The target was an orphan protein from Shewanella: MNEQQMQLTLLARLEPGCLGPDGLSHIAAFCALAQRSVQALAPGVCQWRLEPRLDKTLPELEFSIANRQLSREQADRYLELFDLEIDSLEERFHTKIAQLINQFLARQG

The starting binder was a nanobody, numbered here sequentially along its chain: DVQLQASGGGSVQAGGSLRLSCVASQNISGAFGVGWYRQVPGSQRERVALIVNGRILYAGSVEGRFTISRDNAKNSIYLQMNNLKPEDSAVYYCRALTGDDYWGQGTQVTVSS

Predicted complex (target, then binder):
């Protein structure tokens, strides 16, 4: 089993409205771009997957290792092995997403 | 529910060796991480060695002297401790993270100069 298969996967779902009133038409492309950018957060420890949040019943953040779903607390215990905390990692993620949203909005004029 | 039983501690002169063992009551081959920590009275428990994501991580103070291993057939985790120093004296605890977090009861290591 390779090292990436055993890393914590964070599946984040982004609301289309974060990209403005026409966000639905852009959110899929934005998620693809953002997913590549956020891989620098905790490299070797985590893998990030980003998708649009089109179904409001789905959570904004899910955790898994090797396709086995984990609770937030179980994910936090995994992160602790690397001196990381889930709350701090999530804050860094949201900060990065906000920067990317601002860059997207600036390009729209 | 998993029980971890640590053993192999003892007293040894500086420069000596000890081998710690940790036996799990159930299969832990699927654990996300296994490792050894140590604690002296009045201090925080510190990470010594981990096997996680197919990687082995050591505290800088023990690298080159300690070797962590696991034997999945015996549900066991080991710590080979060579060239021991007085500052290695501590209670050593094994840990297994299966999703749930399990700790052994500890085994005392005392290194005299």
């Amino acid at each position: 089993m390779n090292e990436q298969q055993m890393q914590l996967t964070l599946l984040a779902r982004l609301e289309p409205g974060c990209l403005g009133p026409d966000g639905l038409s852009h959110i899929a492309a934005f998620c693809a771009l953002a997913q590549r950018s956020v891989q620098a957060l905790a490299p070797g420890v985590c893998q990030w997957r980003l998708e649009p949040r089109l179904d409001k019943t789905l959570p904004e953040l899910e955790f898994s290792i090797a396709n086995r779903q984990l609770s937030r607390e179980q994910a936090d215990r995994y992160l602790e092995l690397f001196d990381l905390e889930i709350d701090s990692l999530e804050e860094r993620f949201h900060t990065k997403i906000a920067q990317l949203i601002n860059q997207f909005l600036a390009r729209q004029g | 529910d998993v029980q971890l039983q640590a053993s192999g501690g003892g007293s040894v002169q500086a420069g000596g060796s000890l081998r710690l063992s940790c036996v799990a009551s159930q299969n832990i081959s699927g654990a996300f991480g296994v490792g050894w920590y140590r604690q002296v009275p009045g201090s925080q428990r510190e990470r010594v060695a981990l096997i996680v994501n197919g990687r082995i991580l050591y505290a800088g103070s023990v690298e080159g002297r300690f070797t962590i291993s696991r034997d999945n057939a015996k549900n066991s985790i080991y710590l080979q401790m060579n060239n021991l120093k007085p500052e290695d004296s501590a209670v050593y605890y094994c840990r297994a993270l299966t999703g749930d977090d399990y700790w052994g009861q500890g085994t005392q290591v005392t290194v005299s100069s």

All structures and binding effects described here were predicted by computation, and none was measured.

## Step 1: Glutamate at 99

The first mutation put glutamate in place of Gly99, a residue in the binder's CDR3 that only grazed the target's Arg68 and Gln74. For this binder, the predicted association was on par with that of the starting design, which remained the incumbent. Glu99 formed a salt bridge with Arg68 and a backbone hydrogen bond to Gln74, and the binder's Phe32 gained packing on target Met6 and Tyr78. The binder's Thr98 lost its backbone hydrogen bond to Arg68, which may have offset these gains.

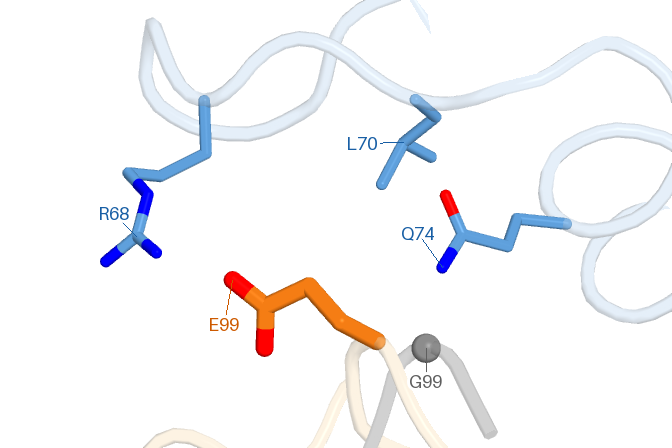
Glutamate (orange) in place of Gly99 (gray), with the target's Arg68, Leu70 and Gln74 in blue. Each close-up shows one of several predicted models, with close polar atoms joined by dashes; a bond that most other predictions lack is treated as absent in the text.

## Step 2: Aspartate at 30

Aspartate was tried in place of Gly30 in CDR1, which had no stable contact with the target. The mutation left the modeled interaction essentially alone and was not kept. Although the binder's Phe32 gained packing on target Met6, Asp30 only brushed Met6 and Arg68, probably too lightly for its charge to matter.

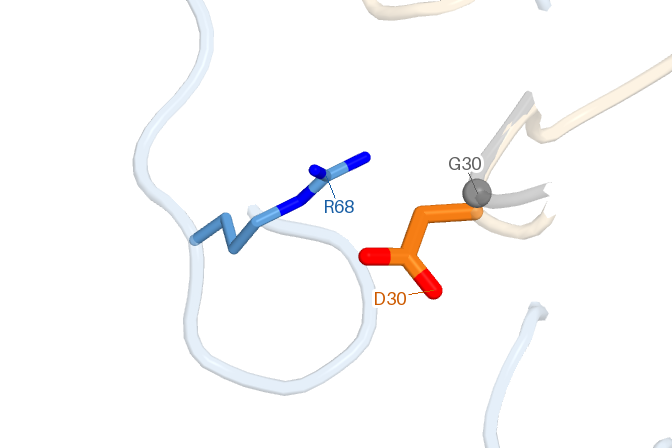
Aspartate in place of Gly30, with the target's Arg68.

## Step 3: Isoleucine at 57

Isoleucine went in place of Leu57, a CDR2 residue without lasting target contact. Against the incumbent, this was predicted to leave the binder about unchanged, and leucine stayed. The isomeric side chain merely skimmed target Phe82.

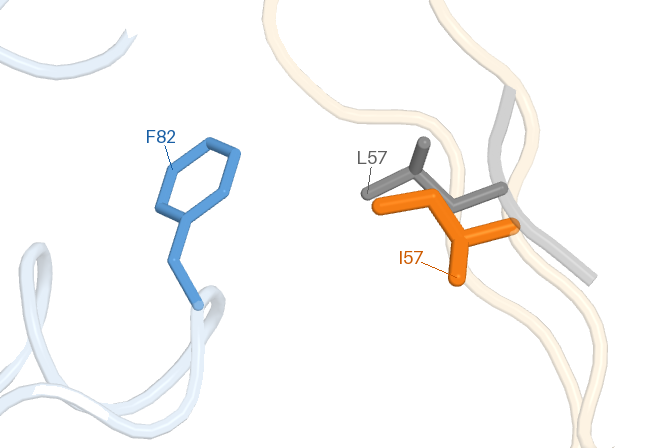
Isoleucine in place of Leu57, with the target's Phe82.

## Step 4: Proline at 53, glutamine at 95

Proline in place of Asn53 was paired with glutamine in place of Arg95. In CDR2, Asn53 had hydrogen-bonded to target Tyr78; in CDR3, Arg95 had formed a salt bridge with target Glu80 while lying near the like-charged Arg77. By prediction, the variant bound less strongly, and it was dropped.

Pro53 packed against target Met6 and Tyr78, and the binder's Arg55 against Phe82, while Gln95 scarcely reached Arg77 and Leu81. The added packing apparently did not repay the lost polar interactions, though either mutation could have been responsible.

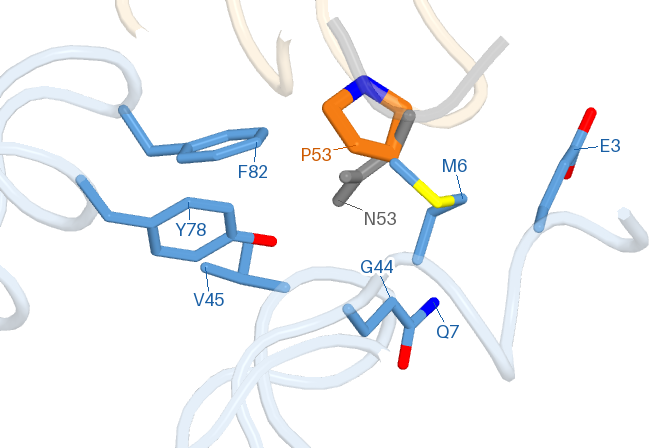
Proline in place of Asn53, with target residues including Met6, Tyr78 and Phe82.

## Step 5: Phenylalanine at 52

Phenylalanine was put in place of Val52, which rested against the target's Leu81 and Phe82 from CDR2. This was expected to make binding far weaker, and valine was retained. No reliable bound structure emerged, so the contacts could not explain the loss. The ring may simply have been too large for the space.

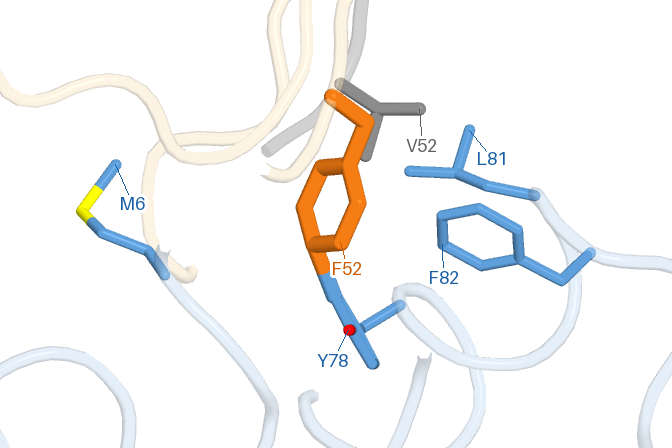
Phenylalanine in place of Val52, with the target's Met6, Tyr78, Leu81 and Phe82.

## Step 6: Glutamate at 50, serine at 99

This step combined glutamate in place of Leu50, a CDR2 residue packed against target Leu81, with serine in place of Gly99, which lightly touched target Arg68 and Gln74. As modeled, the pair appeared to impair binding severely and was discarded. The binder could not be placed with confidence. Burying a charge against leucine is a plausible cause, but the serine was not tested separately.

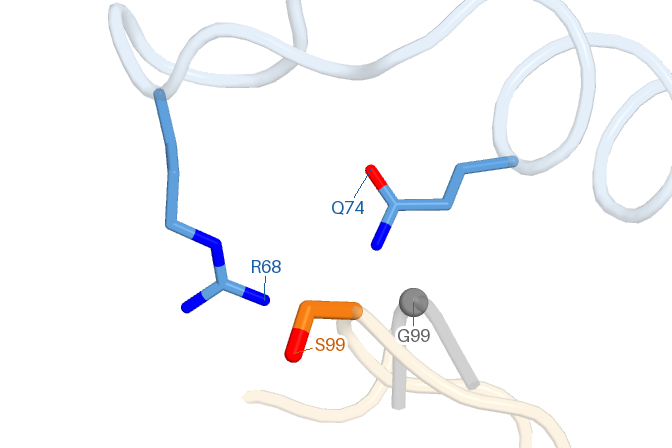
Serine in place of Gly99, with the target's Arg68 and Gln74.

## Step 7: Methionine at 50, asparagine at 101

Methionine in place of Leu50 came with asparagine in place of Asp101 in CDR3. The old residues lay against target Leu81 and Arg77, respectively. Computed association was disfavored relative to the incumbent, which stood. Asn101 still packed against Arg77, but Met50 hardly met Leu81. Looser hydrophobic packing, or removal of a negative charge beside arginine, could account for the result.

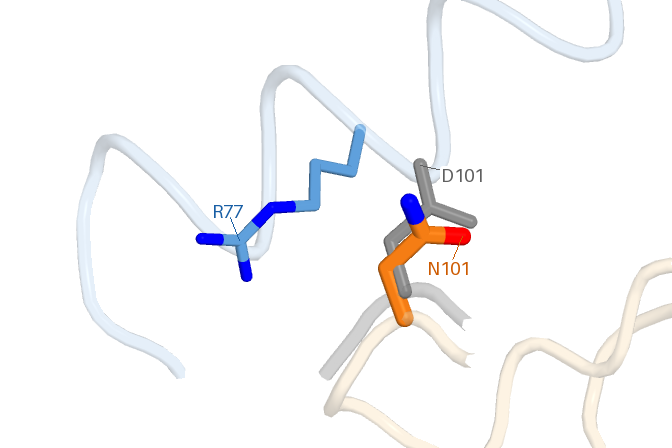
Asparagine in place of Asp101, with the target's Arg77.

## Step 8: Alanine at 52

Alanine was tried in place of Val52, the neighbor of target Leu81 and Phe82. This mutation strengthened the predicted interaction, and the variant became the incumbent. Ala52 kept the Phe82 contact, and the binder's Asn53 now packed there too, although framework Arg47 lost a hydrogen bond to the backbone of target Glu80. Together with the phenylalanine result, this suggested a tight site where a smaller side chain let CDR2 settle more comfortably.

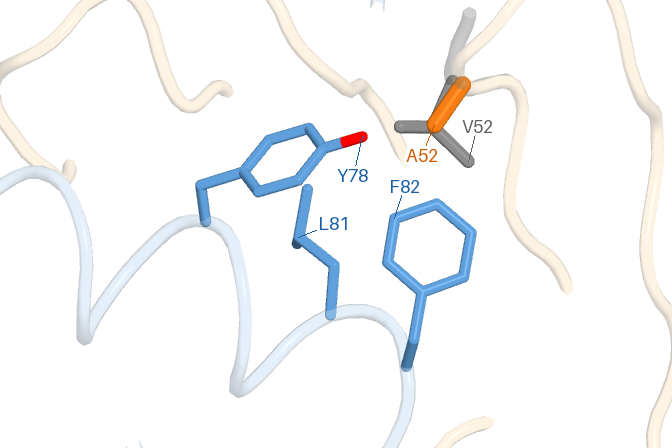
Alanine in place of Val52, with the target's Tyr78, Leu81 and Phe82.

## Step 9: Aspartate at 30 on the Ala52 design

Aspartate was again put in place of Gly30, which still made no regular target contact. The prediction was for an essentially unchanged binder, so the incumbent remained. As before, Asp30 only grazed target Met6 and Arg68, forming no salt bridge, and this time the binder's Asn53 lost its packing on Phe82.

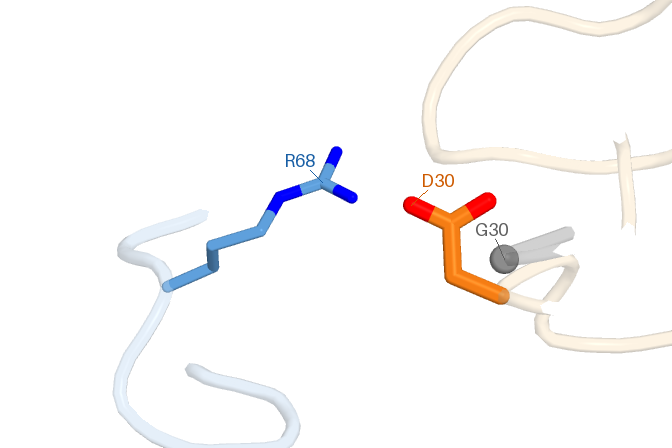
Aspartate in place of Gly30, shown with target Arg68.

## Step 10: Isoleucine at 95, phenylalanine at 97

CDR3 received isoleucine in place of Arg95, the salt-bridge partner of target Glu80, and phenylalanine in place of Leu97, which sat against Arg77, Tyr78 and Leu81 on a target helix. The modeled variant bound less strongly and was set aside.

Phe97 kept the same partners, but Ile95 only brushed Arg77. Elsewhere in the binder, Asn53 lost its hydrogen bond to Tyr78, and Phe32 traded packing on target Leu70 for Tyr78. The missing salt bridge may have been costly, or the larger ring may have disturbed its neighbors.

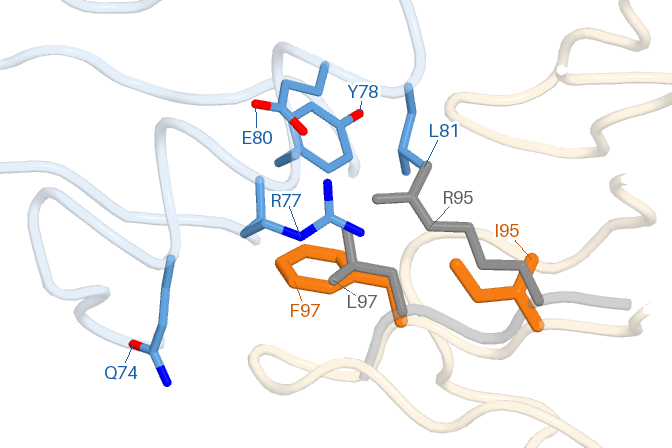
Isoleucine in place of Arg95 and phenylalanine in place of Leu97, with target residues including Arg77, Tyr78, Glu80 and Leu81.

## Step 11: Valine at 30, glutamate at 99

Valine in place of Gly30, which had no consistent partner, was joined by glutamate in place of Gly99, which skimmed target Arg68 and Gln74. Adding both was expected to make binding tighter, and both were carried forward.

Val30 made a backbone hydrogen bond to Arg68, while Glu99 again formed its salt bridge with Arg68 and backbone bond to Gln74. The binder's Thr98 gave up its bond to Arg68, as in step 1, but the new bond from CDR1 may have compensated. Neither mutation was isolated on this background.

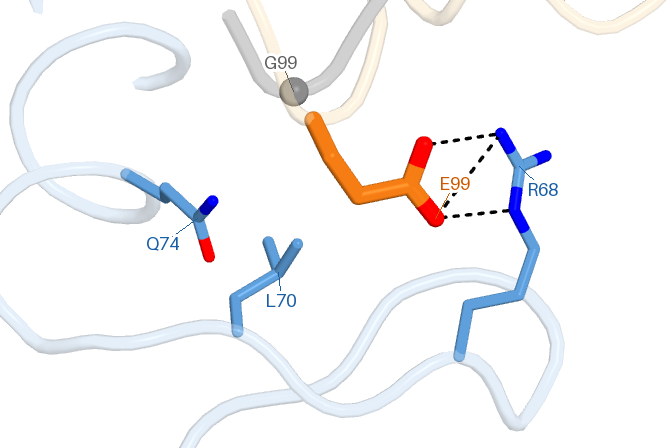
Glutamate in place of Gly99, with the target's Arg68, Leu70 and Gln74.

## Step 12: Lysine at 53, histidine at 54

Lysine went in place of Asn53 and histidine in place of Gly54. Asn53 by now packed against target Gln7 and hydrogen-bonded to Tyr78 and the backbones of Gln7 and Gly44; Gly54 had no persistent contact. In the model, the pair appeared to impair binding greatly, and it was rejected.

Lys53 packed only against target Met6, His54 grazed Glu3, and the binder's Asp101 regained packing on Arg77. The lost hydrogen bonds probably mattered, as might the loss of glycine's backbone freedom.

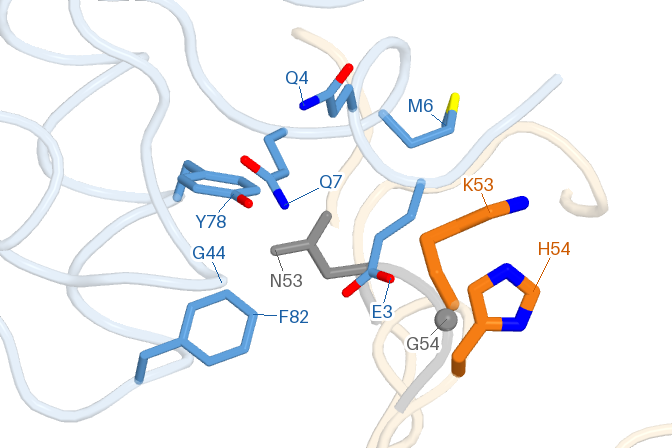
Lysine in place of Asn53 and histidine in place of Gly54, with target residues including Glu3, Met6, Gln7, Gly44 and Tyr78.

## Step 13: Arginine at 34, phenylalanine at 99

Arginine in place of Val34, a CDR1 residue with no stable target contact, accompanied phenylalanine in place of Glu99, the partner of target Arg68 and Gln74. Predicted association was disfavored relative to the incumbent, and neither was kept.

Arg34 found no regular partner. Phe99 retained the backbone bond to Gln74 and packed against Arg68, Leu70 and Gln74, but could form no salt bridge. The binder's Val30 lost its bond to Arg68, and Phe32 its packing on Arg68 and Leu70, suggesting that the pair had unsettled CDR1.

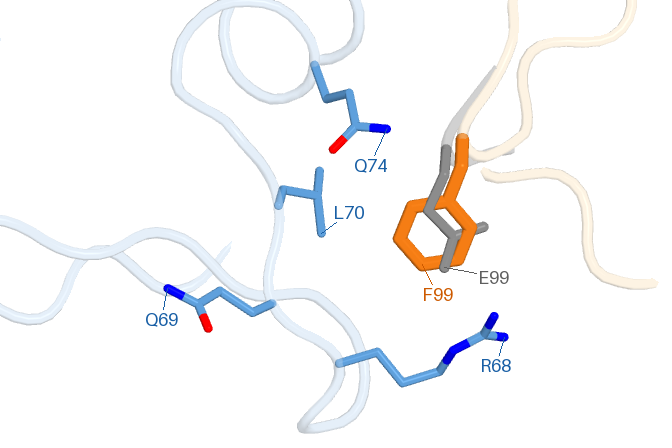
Phenylalanine in place of Glu99, with the target's Arg68, Gln69, Leu70 and Gln74.

## Step 14: From valine to aspartate at 30

Aspartate was put in place of Val30, whose backbone hydrogen-bonded to target Arg68. The mutation left the computed interaction much as it was and was not adopted. Asp30 preserved that bond and added packing and a salt bridge with Arg68, so the contacts did not explain the lack of gain. The cost of stripping water from a carboxylate may have balanced them.

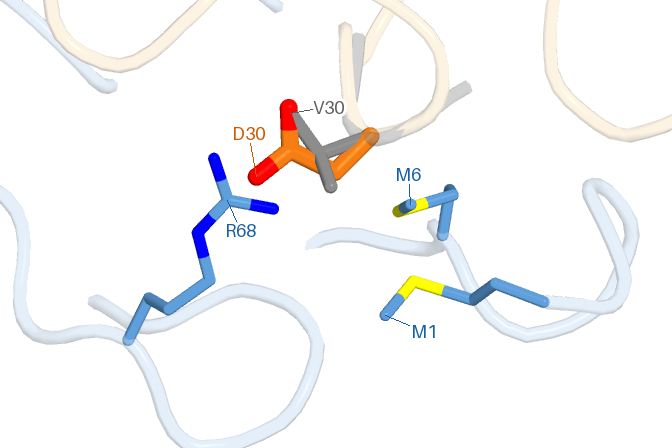
Aspartate in place of Val30, with the target's Met1, Met6 and Arg68.

## Step 15: Arginine at 34, glycine at 53

Arginine in place of the noncontacting Val34 was now paired with glycine in place of Asn53, which bonded to target Gln7, Gly44 and Tyr78. Against the incumbent, the pair was predicted to leave the binder about the same, and it was not retained. Arg34 again made no lasting contact, while Gly53 lightly touched those former partners along with Glu3, Met6 and Phe82. The asparagine's hydrogen bonds therefore seemed dispensable, at least in this pairing.

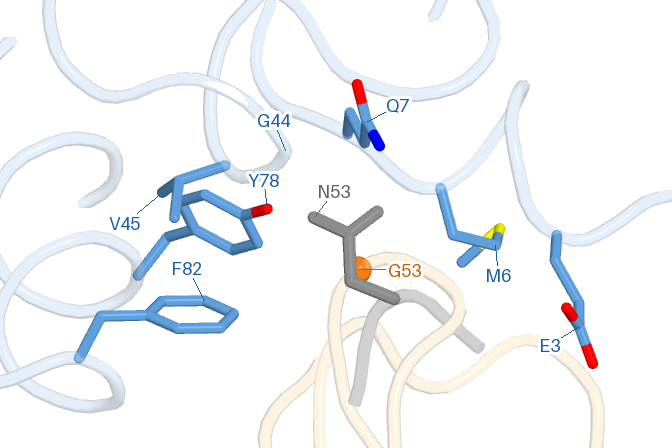
Glycine in place of Asn53, with target residues including Gln7, Gly44 and Tyr78.

## Step 16: Isoleucine at 57 revisited

Isoleucine was tried again in place of Leu57, which now lay against target Phe82. By prediction, the variant bound about as strongly, and leucine stayed. Ile57 packed against the same ring, and the binder's Asp101 picked up target Arg77. Either aliphatic shape appeared to serve.

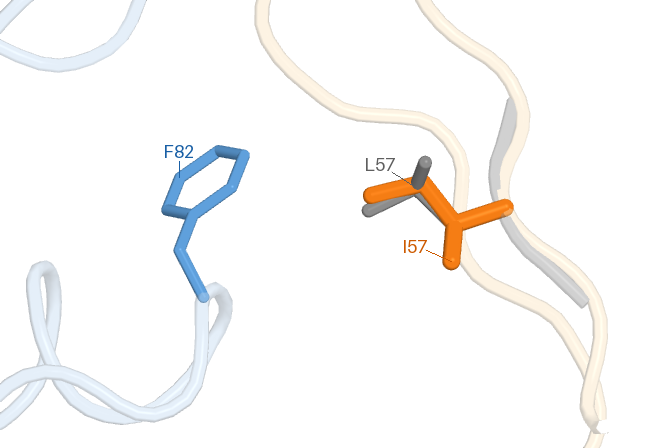
Isoleucine in place of Leu57, shown with target Phe82.

## Step 17: Aspartate at 30, glycine at 53

Aspartate in place of Val30, with its backbone bond to target Arg68, was combined with glycine in place of Asn53, with its bonds to target Gln7, Gly44 and Tyr78. Together they were expected to make binding tighter, and the variant became the incumbent.

Asp30 engaged Arg68 as in step 14, and Gly53 made a backbone hydrogen bond to Gln7, while the binder's Phe32 lost packing on target Met6. Since aspartate alone had changed little, glycine evidently made the difference on that background, perhaps by letting the loop approach more closely. Whether it would have helped alone was not tested.

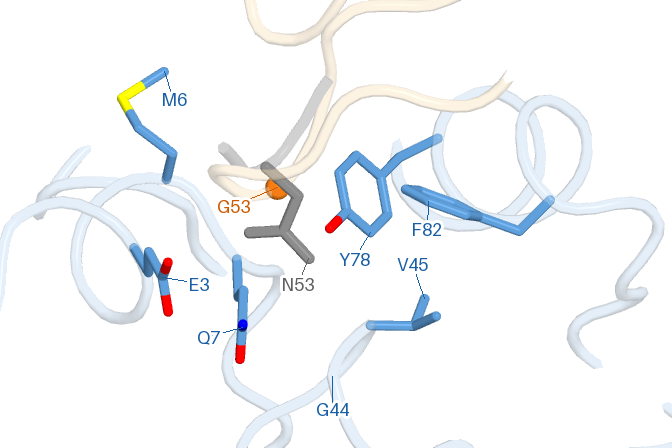
Glycine in place of Asn53, with target residues including Met6, Gln7, Gly44 and Tyr78.

## The resulting design and the target's preferences

The best design overall carried Asp30, Ala52, Gly53 and Glu99, and was predicted to bind far better than the starting nanobody, with a confidently modeled interface.

Its sequence was: DVQLQASGGGSVQAGGSLRLSCVASQNISDAFGVGWYRQVPGSQRERVALIAGGRILYAGSVEGRFTISRDNAKNSIYLQMNNLKPEDSAVYYCRALTEDDYWGQGTQVTVSS

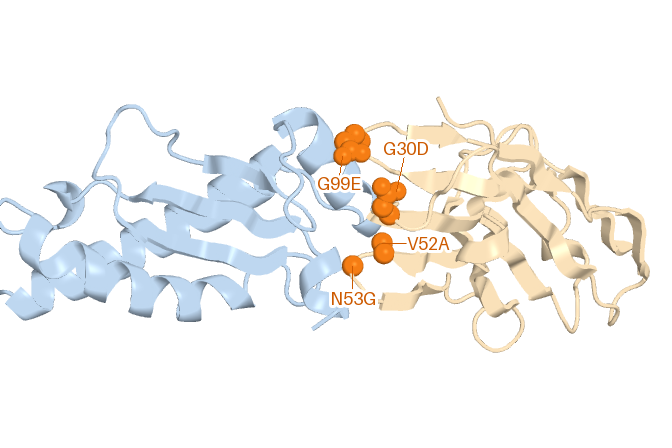
The final complex, with the target in pale blue, the binder in pale orange and side chains that differ from the start as orange spheres.

The predictions favored acidic side chains at binder positions 30 and 99, converging on the target's loop residue Arg68, although each was adopted only alongside another mutation. Nearby, the binder's Phe32 packed against target Ile65, Arg68 and Leu70, and farther off, framework Arg47 paired with target Asp83. Neither was varied.

Along the target helix bearing Arg77, Tyr78, Leu81 and Phe82, the predictions favored modest aliphatic side chains: leucine at binder positions 50 and 97, leucine or isoleucine at 57, and alanine at 52. They also favored arginine at 95, opposite target Glu80, and glycine at 53 when Asp30 was present.

The clearest thing to avoid was bulk at position 52. Designs that replaced Leu50 or Arg95, or put proline or lysine at 53 or phenylalanine at 97 or 99, were also predicted to bind less well, though each of those warnings rests on paired mutations.